# Editing an antibody against a Microbacteriaceae DNA-binding protein

The target was a DNA-binding protein from Microbacteriaceae: MTADLRPRSQPLDYAVKDAAEAVGISPAKLEEIIRRGDVIVRWIDGKRILTVKELLAWLDALPVDKP

The starting antibody Fv, numbered sequentially along each chain, was: VH: QVQLQESGPGLVAPSQSLSITCTVSGFSLSKKKLNWVRQPPGKGLEWLGMIDGDGTTKYNSALKSRLSISKDNSKSQVFLKMNSLHTDDTARYYCARNEYLTLAYWGQGTTVTVSS VL: DIVLTQSPASLSASVGETVTITCRASGNIGNNLAWYQQKQGKSPQLLVYYAYLLEDGVPSRFSGSGSGTQYSLKINSLQPDDFGSYYCQHNYMYPFTFGGGTKLEIK

Backbone model:
Amino acid sequence: MTADLRPRSQPLDYAVKDAAEAVGISPAKLEEIIRRGDVIVRWIDGKRILTVKELLAWLDALPVDKP
Amino acid sequence: QVQLQESGPGLVAPSQSLSITCTVSGFSLSKKKLNWVRQPPGKGLEWLGMIDGDGTTKYNSALKSRLSISKDNSKSQVFLKMNSLHTDDTARYYCARNEYLTLAYWGQGTTVTVSS
Amino acid sequence: DIVLTQSPASLSASVGETVTITCRASGNIGNNLAWYQQKQGKSPQLLVYYAYLLEDGVPSRFSGSGSGTQYSLKINSLQPDDFGSYYCQHNYMYPFTFGGGTKLEIK
């Protein structure tokens, strides 16, 4: 029997590309937001991740109406 | 150390207006969203509305014509006003702060009774 | 507006049992669902956000699951302290709405 290689469901974190897809923006836009310091990133060794908790905290701070 | 505390009139006559104040500490109102929720005795929770850091408001669809939410950032206070009170507006009124797009911090609530 | 239909409206269970409470949304809410516990005479407390993430300090015997329009809160190994009311609430769009609640009574 092969090893159980099931895809992640209910993730706790995302790589930058996957986080951008999850929130509905381009990776380039999310990189800009990260550079501004608007969202907290974490590191697994040399890999940046965004936890779902920190993404939700960032989204919570965004304006409700279009600026 | 995030704290929210509601203060209201207790007893109000029908057809009059309700004013409740939520006093907050441990965060800035310019940065966080505040919600109002009520609970009639023995019944469930009803979301009333919110005000965001920029002052934008959203309201319960059924109550929108009677509700007004405002705030004073410098006093760390959020205000709920409800006009044209009925006895079925008798409830415990809560303020709650968002975190994670959900109502993470709650005050203890204040009871308002609408009665002749 | 999104309507949340919560079931059962009430249930009784013994200490040590496992119970599941469900919440059905009238439209897809994309995991934008929270669960709250309210003990008698107290304010609601957040248990679960984003359908499956536990709030800090919530015992691991609580878990949330679901997607789309169907969501559940599961409580393993019921304790006496778990007695009270449970509410689901969506934050998908304004206005936010709550489910009708589930009263959990411990036998």

All structures and changes in binding reported here were computed, not measured.

## The target loops at P11 and V64

The first candidate combined heavy K58R with light Y52S, each in its chain's CDR2. The lysine had rested against target V64 and formed a salt bridge with D65, while the tyrosine had covered target Q10 and P11 and hydrogen-bonded to the P11 backbone. Predicted binding fell. Arginine kept both lysine contacts, but serine held nothing steadily, making the missing ring the likelier cause.

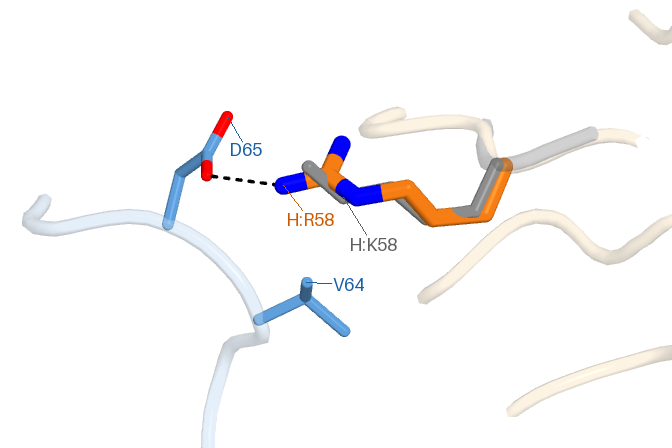
Heavy K58R beside target V64 and D65, with the old side chain gray, the new one orange and the target blue. The close-ups each come from a single predicted structure, whose polar contacts are dashed; only those that persist from model to model count as bonds in the text.

Next came heavy D54E/L101T with light Y52R. Heavy D54, in CDR2, had grazed target P63, and heavy L101, in CDR3, had packed against target L59 and D60, its backbone bonding to D60. Predicted affinity weakened sharply. No reliable pose emerged, so blame could not be assigned, though two largely nonpolar contacts had been disturbed at once.

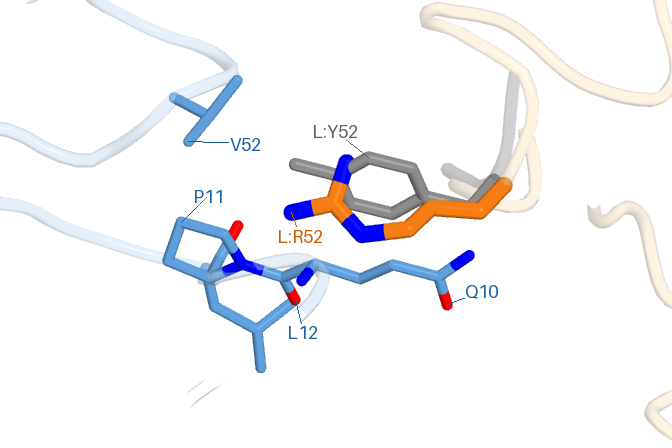
Light Y52R, laid onto the earlier design's pose, near target Q10, P11, L12 and V52.

Heavy D52G/Y100M replaced a CDR2 aspartate that touched target V64 and bonded to its backbone, and a CDR3 tyrosine lying against target K53 and L56. The candidate was predicted to bind about as well as the start, which remained the running best. Methionine covered the same residues, suggesting that nonpolar bulk sufficed there. Glycine lost the V64 contacts, while heavy K33 traded a bond to target L62 for a possibly compensating salt bridge with D60.

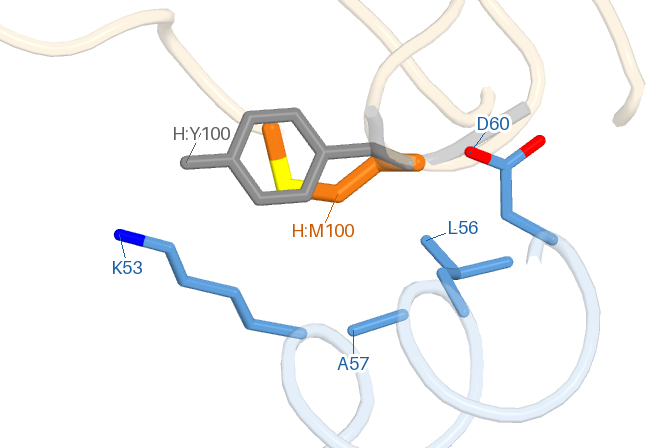
Heavy Y100M with target K53, L56, A57 and D60.

Heavy E99D with light Y52W shortened a CDR3 acid close to target D60 and enlarged the ring over target Q10 and P11. In silico, this looked like a downgrade. Aspartate left the like charges together. Tryptophan bonded to Q10 and reached L12 but gave up P11, perhaps a poor exchange.

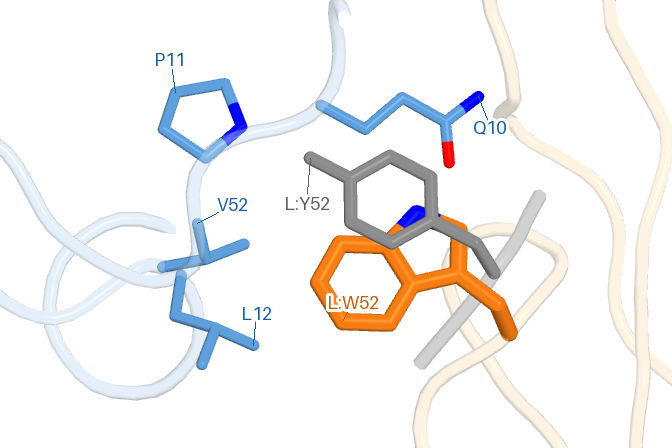
Light Y52W with target Q10, P11, L12 and V52.

## Around target D60

Heavy K33D/L101A changed the CDR1 lysine that bonded to the backbone of target D60 and L62 and touched V64, plus the leucine against target L59 and D60. Judged against the running best, predicted binding was greatly diminished. No dependable pose was found. Aspartate cannot donate lysine's hydrogen bonds and might repel D60, while alanine offers little packing surface.

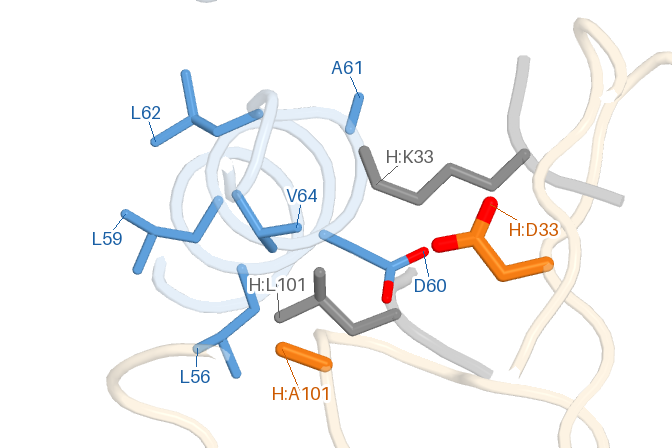
Heavy K33D/L101A with target L56, L59, D60, A61, L62 and V64.

Heavy K33F with light Y50Q/Y52K altered the same lysine and two CDR2 tyrosines, light Y50 having lain against target V52 and L56 and light Y52 against Q10 and P11. Modelled binding dropped steeply. The complex could not be placed with confidence, plausibly because a hydrogen-bond donor and two packing rings had gone together.

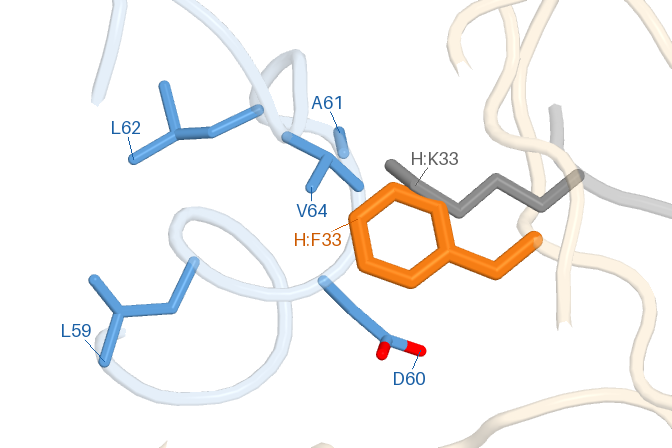
Heavy K33F with target L59, D60, A61, L62 and V64.

Heavy K58N with light Y52I replaced the partner of target D65 and the ring on target P11. The pair greatly weakened predicted affinity and left the pose uncertain. Asparagine cannot form a salt bridge and isoleucine lacks tyrosine's hydroxyl, so either could have contributed.

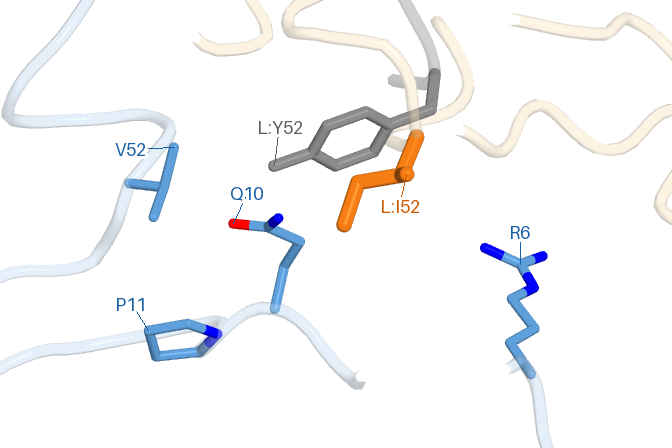
Light Y52I with target R6, Q10, P11 and V52.

Heavy K33Y with light Y52L revisited the residues bonding to the target backbone at D60 and L62 and at P11, respectively. This candidate was expected to bind far worse. Again no pose was trustworthy. All three replacements of heavy K33 had fared badly, hinting that its charged amine mattered, though none had been tested alone.

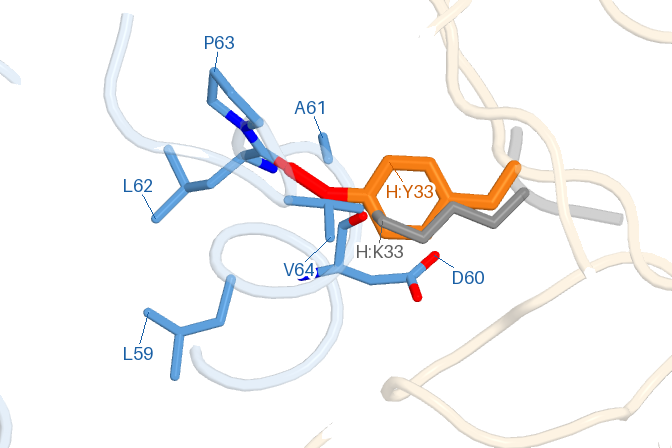
Heavy K33Y with target L59, D60, A61, L62, P63 and V64.

Heavy N98W with light Y94M changed two CDR3 residues, an asparagine hydrogen-bonded to target D60 and a tyrosine against target V64. The computed result was a step down. Tryptophan kept a bond to D60, but methionine only brushed V64, and heavy D52 lost its bond there. A looser hold on V64 may have outweighed new contacts with target Q10, Y14 and L56.

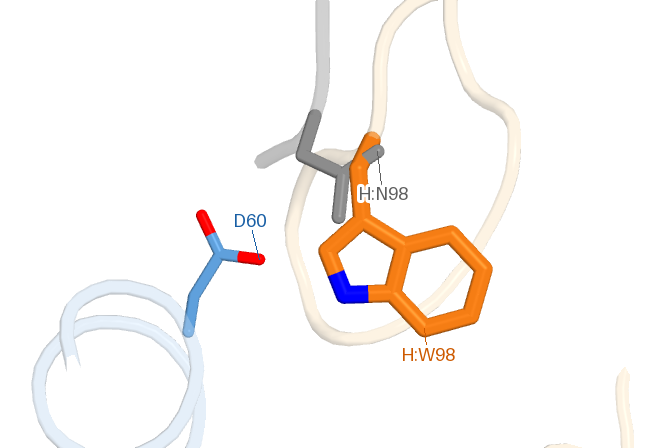
Heavy N98W beside target D60.

## The V64 loop and the L56 helix

Heavy T56G with light M93Q replaced a CDR2 threonine resting on target V64 and D65 and a CDR3 methionine with no steady target contact. Predicted binding improved, and this became the running best. Glycine hardly touched the target, and glutamine made no lasting contact. However, heavy M50 now met target V64 and light Y50 bonded to target Y14, while heavy K33 left V64 and heavy K58 lost its salt bridge. Removing the threonine side chain may have let the interface settle differently.

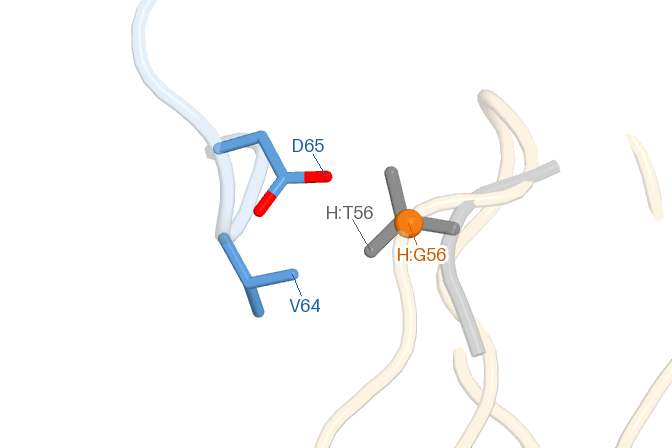
Heavy T56G with target V64 and D65.

Light Y49N/Y50M replaced a framework tyrosine against target L56 and its neighbor, which touched target Y14, V52 and L56. Predicted binding was reduced. Asparagine barely reached L56, and methionine kept only L56, suggesting that the broad rings covered this nonpolar helix face better.

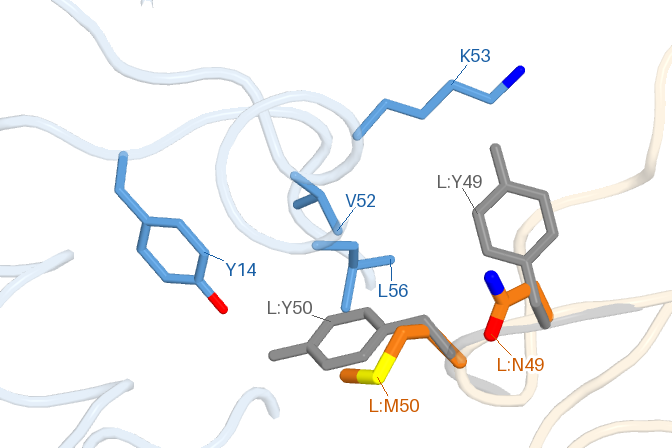
Light Y49N/Y50M with target Y14, V52, K53 and L56.

Heavy D52Y with light Y52I changed the residues bonded to the backbone of target V64 and P11, respectively. Predicted affinity was much weaker, with no convincing pose. Since glycine had been tolerated at heavy 52, crowding by tyrosine was one possibility, but light Y52I had also featured in an earlier collapse.

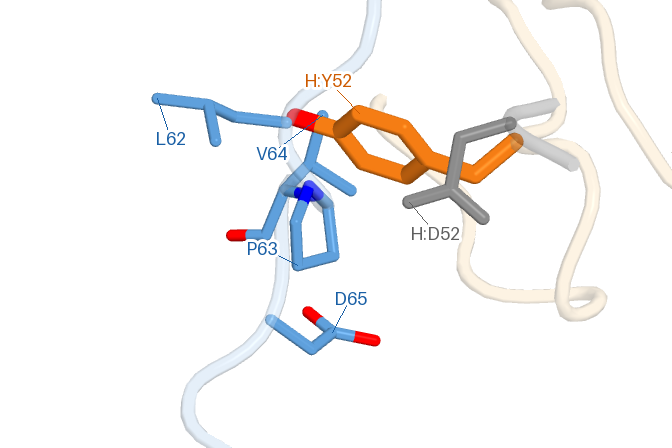
Heavy D52Y, laid onto the earlier design's pose, near target L62, P63, V64 and D65.

Heavy G53Q in CDR2 and light G30K in CDR1 added side chains where neither glycine had steadily touched the target. The candidate was predicted to bind better, and both edits were carried forward. Glutamine bonded to the backbone of target D60, although heavy L101 lost its own bond to that residue. The lysine made no steady contact here, so glutamine's reach was the more visible explanation.

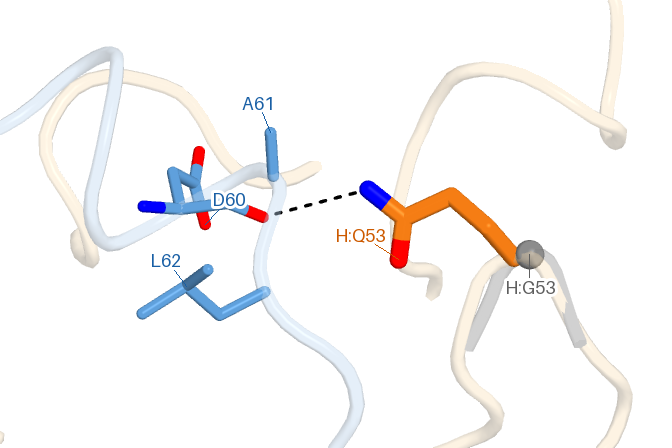
Heavy G53Q with target D60, A61 and L62.

Light Y49L/Y50K returned to the tyrosines covering target Y14, V52 and L56. In silico, it came out behind the running best. Leucine touched target K53 instead and lysine kept only V52, so neither covered L56 and the Y14 bond vanished. Those losses probably outweighed heavy Y100's added contacts with target A57 and D60.

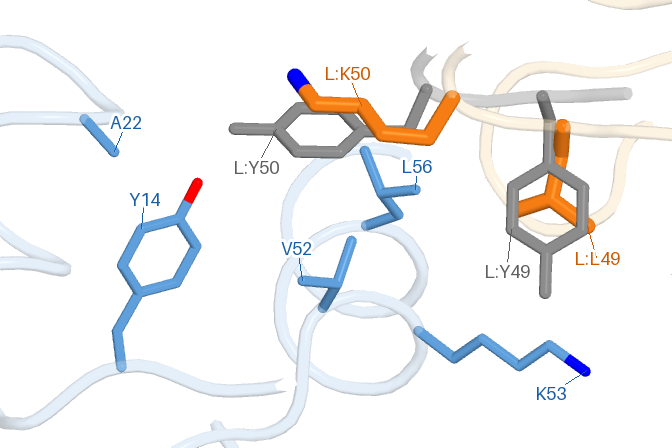
Light Y49L/Y50K with target Y14, A22, V52, K53 and L56.

## The heavy loops from target D60 to D65

Heavy N98R/L101V with light Y50R changed two residues against target D60, along with the ring bonded to target Y14. Compared with the running best, modelled binding was far poorer. No credible pose remained to explain it, though every shortening of heavy L101 had now accompanied a large drop.

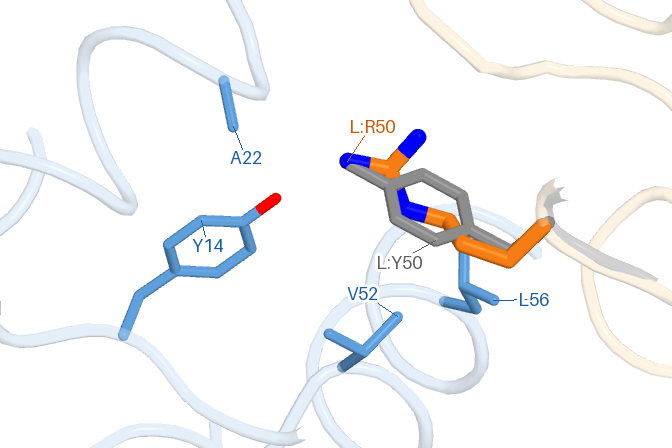
Light Y50R, laid onto the earlier design's pose, near target Y14, A22, V52 and L56.

Heavy G56R/N98S replaced the glycine skimming target V64 and D65 and the asparagine that bonded to and packed against target D60. Predicted binding declined. Arginine lay against D65, and salt bridges returned between heavy K58 and target D65 and between light D56 and target K53. Serine kept the D60 bond but not the packing, and heavy E99 again sat close to D60, a repulsion that may have contributed.

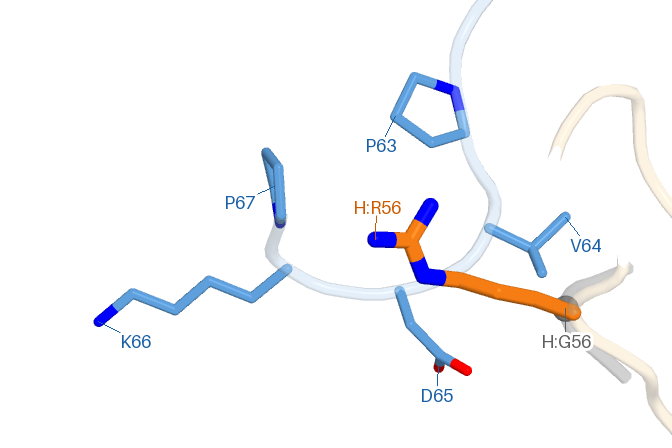
Heavy G56R with target P63, V64, D65, K66 and P67.

Heavy D54R/K58R/E99H changed two acids that grazed target P63 and D60, respectively, and the lysine against target V64. Predicted affinity improved, giving a new running best. Heavy R54 packed against P63, while heavy R58 bonded to the V64 backbone and formed a salt bridge with D65. Heavy H99 scarcely touched D60, but the backbones of heavy Y100 and L101 gained bonds to it. Shedding two negative charges near an acidic stretch plausibly helped. K58R had also appeared in a losing candidate, so no single edit could claim the gain.

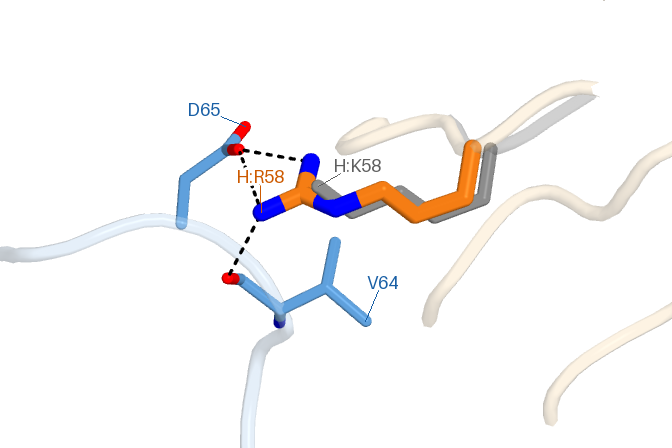
Heavy K58R with target V64 and D65.

Heavy R54K/G56R changed the arginine on target P63 and the glycine beside target V64 and D65. The candidate was expected to bind worse. Lysine kept P63 and the new arginine touched V64 and D65, but heavy R58 lost its backbone bond and heavy N98 its packing on target D60. Both candidates containing G56R had lost ground, suggesting that bulk there unsettled neighboring contacts.

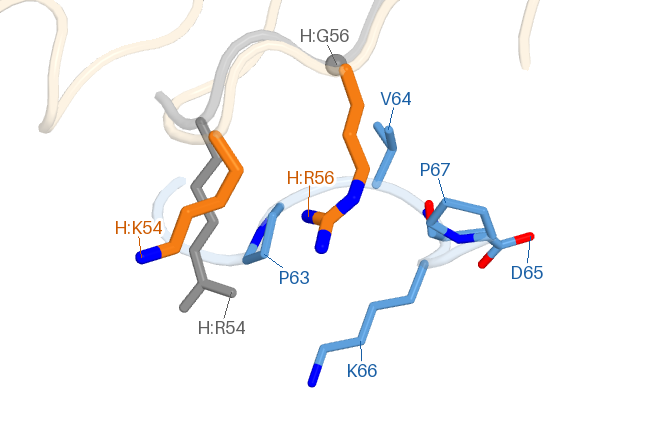
Heavy R54K/G56R with target P63, V64, D65, K66 and P67.

## What the target wants

The overall best carried heavy G53Q/D54R/T56G/K58R/E99H and light G30K/M93Q. It had a confidently modelled interface and was predicted to bind far better than the start.

Its sequence was: VH: QVQLQESGPGLVAPSQSLSITCTVSGFSLSKKKLNWVRQPPGKGLEWLGMIDQRGGTRYNSALKSRLSISKDNSKSQVFLKMNSLHTDDTARYYCARNHYLTLAYWGQGTTVTVSS VL: DIVLTQSPASLSASVGETVTITCRASGNIKNNLAWYQQKQGKSPQLLVYYAYLLEDGVPSRFSGSGSGTQYSLKINSLQPDDFGSYYCQHNYQYPFTFGGGTKLEIK

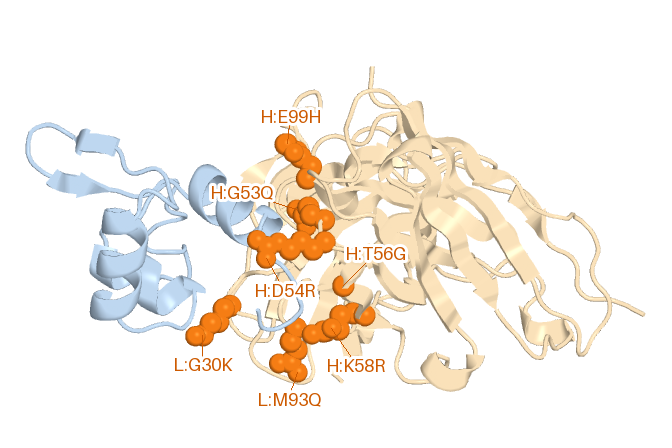
The whole final complex, with the target pale blue, the binder pale orange and side chains that differ from the start as orange spheres.

Because edits always came in groups, the preferences at individual positions remained inferences. Around target D60, the predictions favored hydrogen-bond donors: heavy K33 and Q53 for the backbone, and heavy N98 alongside. They also favored a full-sized leucine at heavy 101 against target L59, and tyrosine or methionine at heavy 100 against target K53 and L56.

Along target P63 to D65, they favored arginines at heavy 54 and 58 with glycine at 56, while heavy M50, heavy D52 and light Y94 enclosed V64. On the light chain, they favored tyrosines at 49 and 50 for the nonpolar helix face around target V52 and L56, and at 52 for target Q10 and P11. Light K30 ultimately added a bond to the backbone of target E21.

The predictions argued against acids at heavy 54 and 99, bulk at heavy 52 or 56, replacing heavy K33, shortening heavy L101, and giving up those light-chain tyrosines.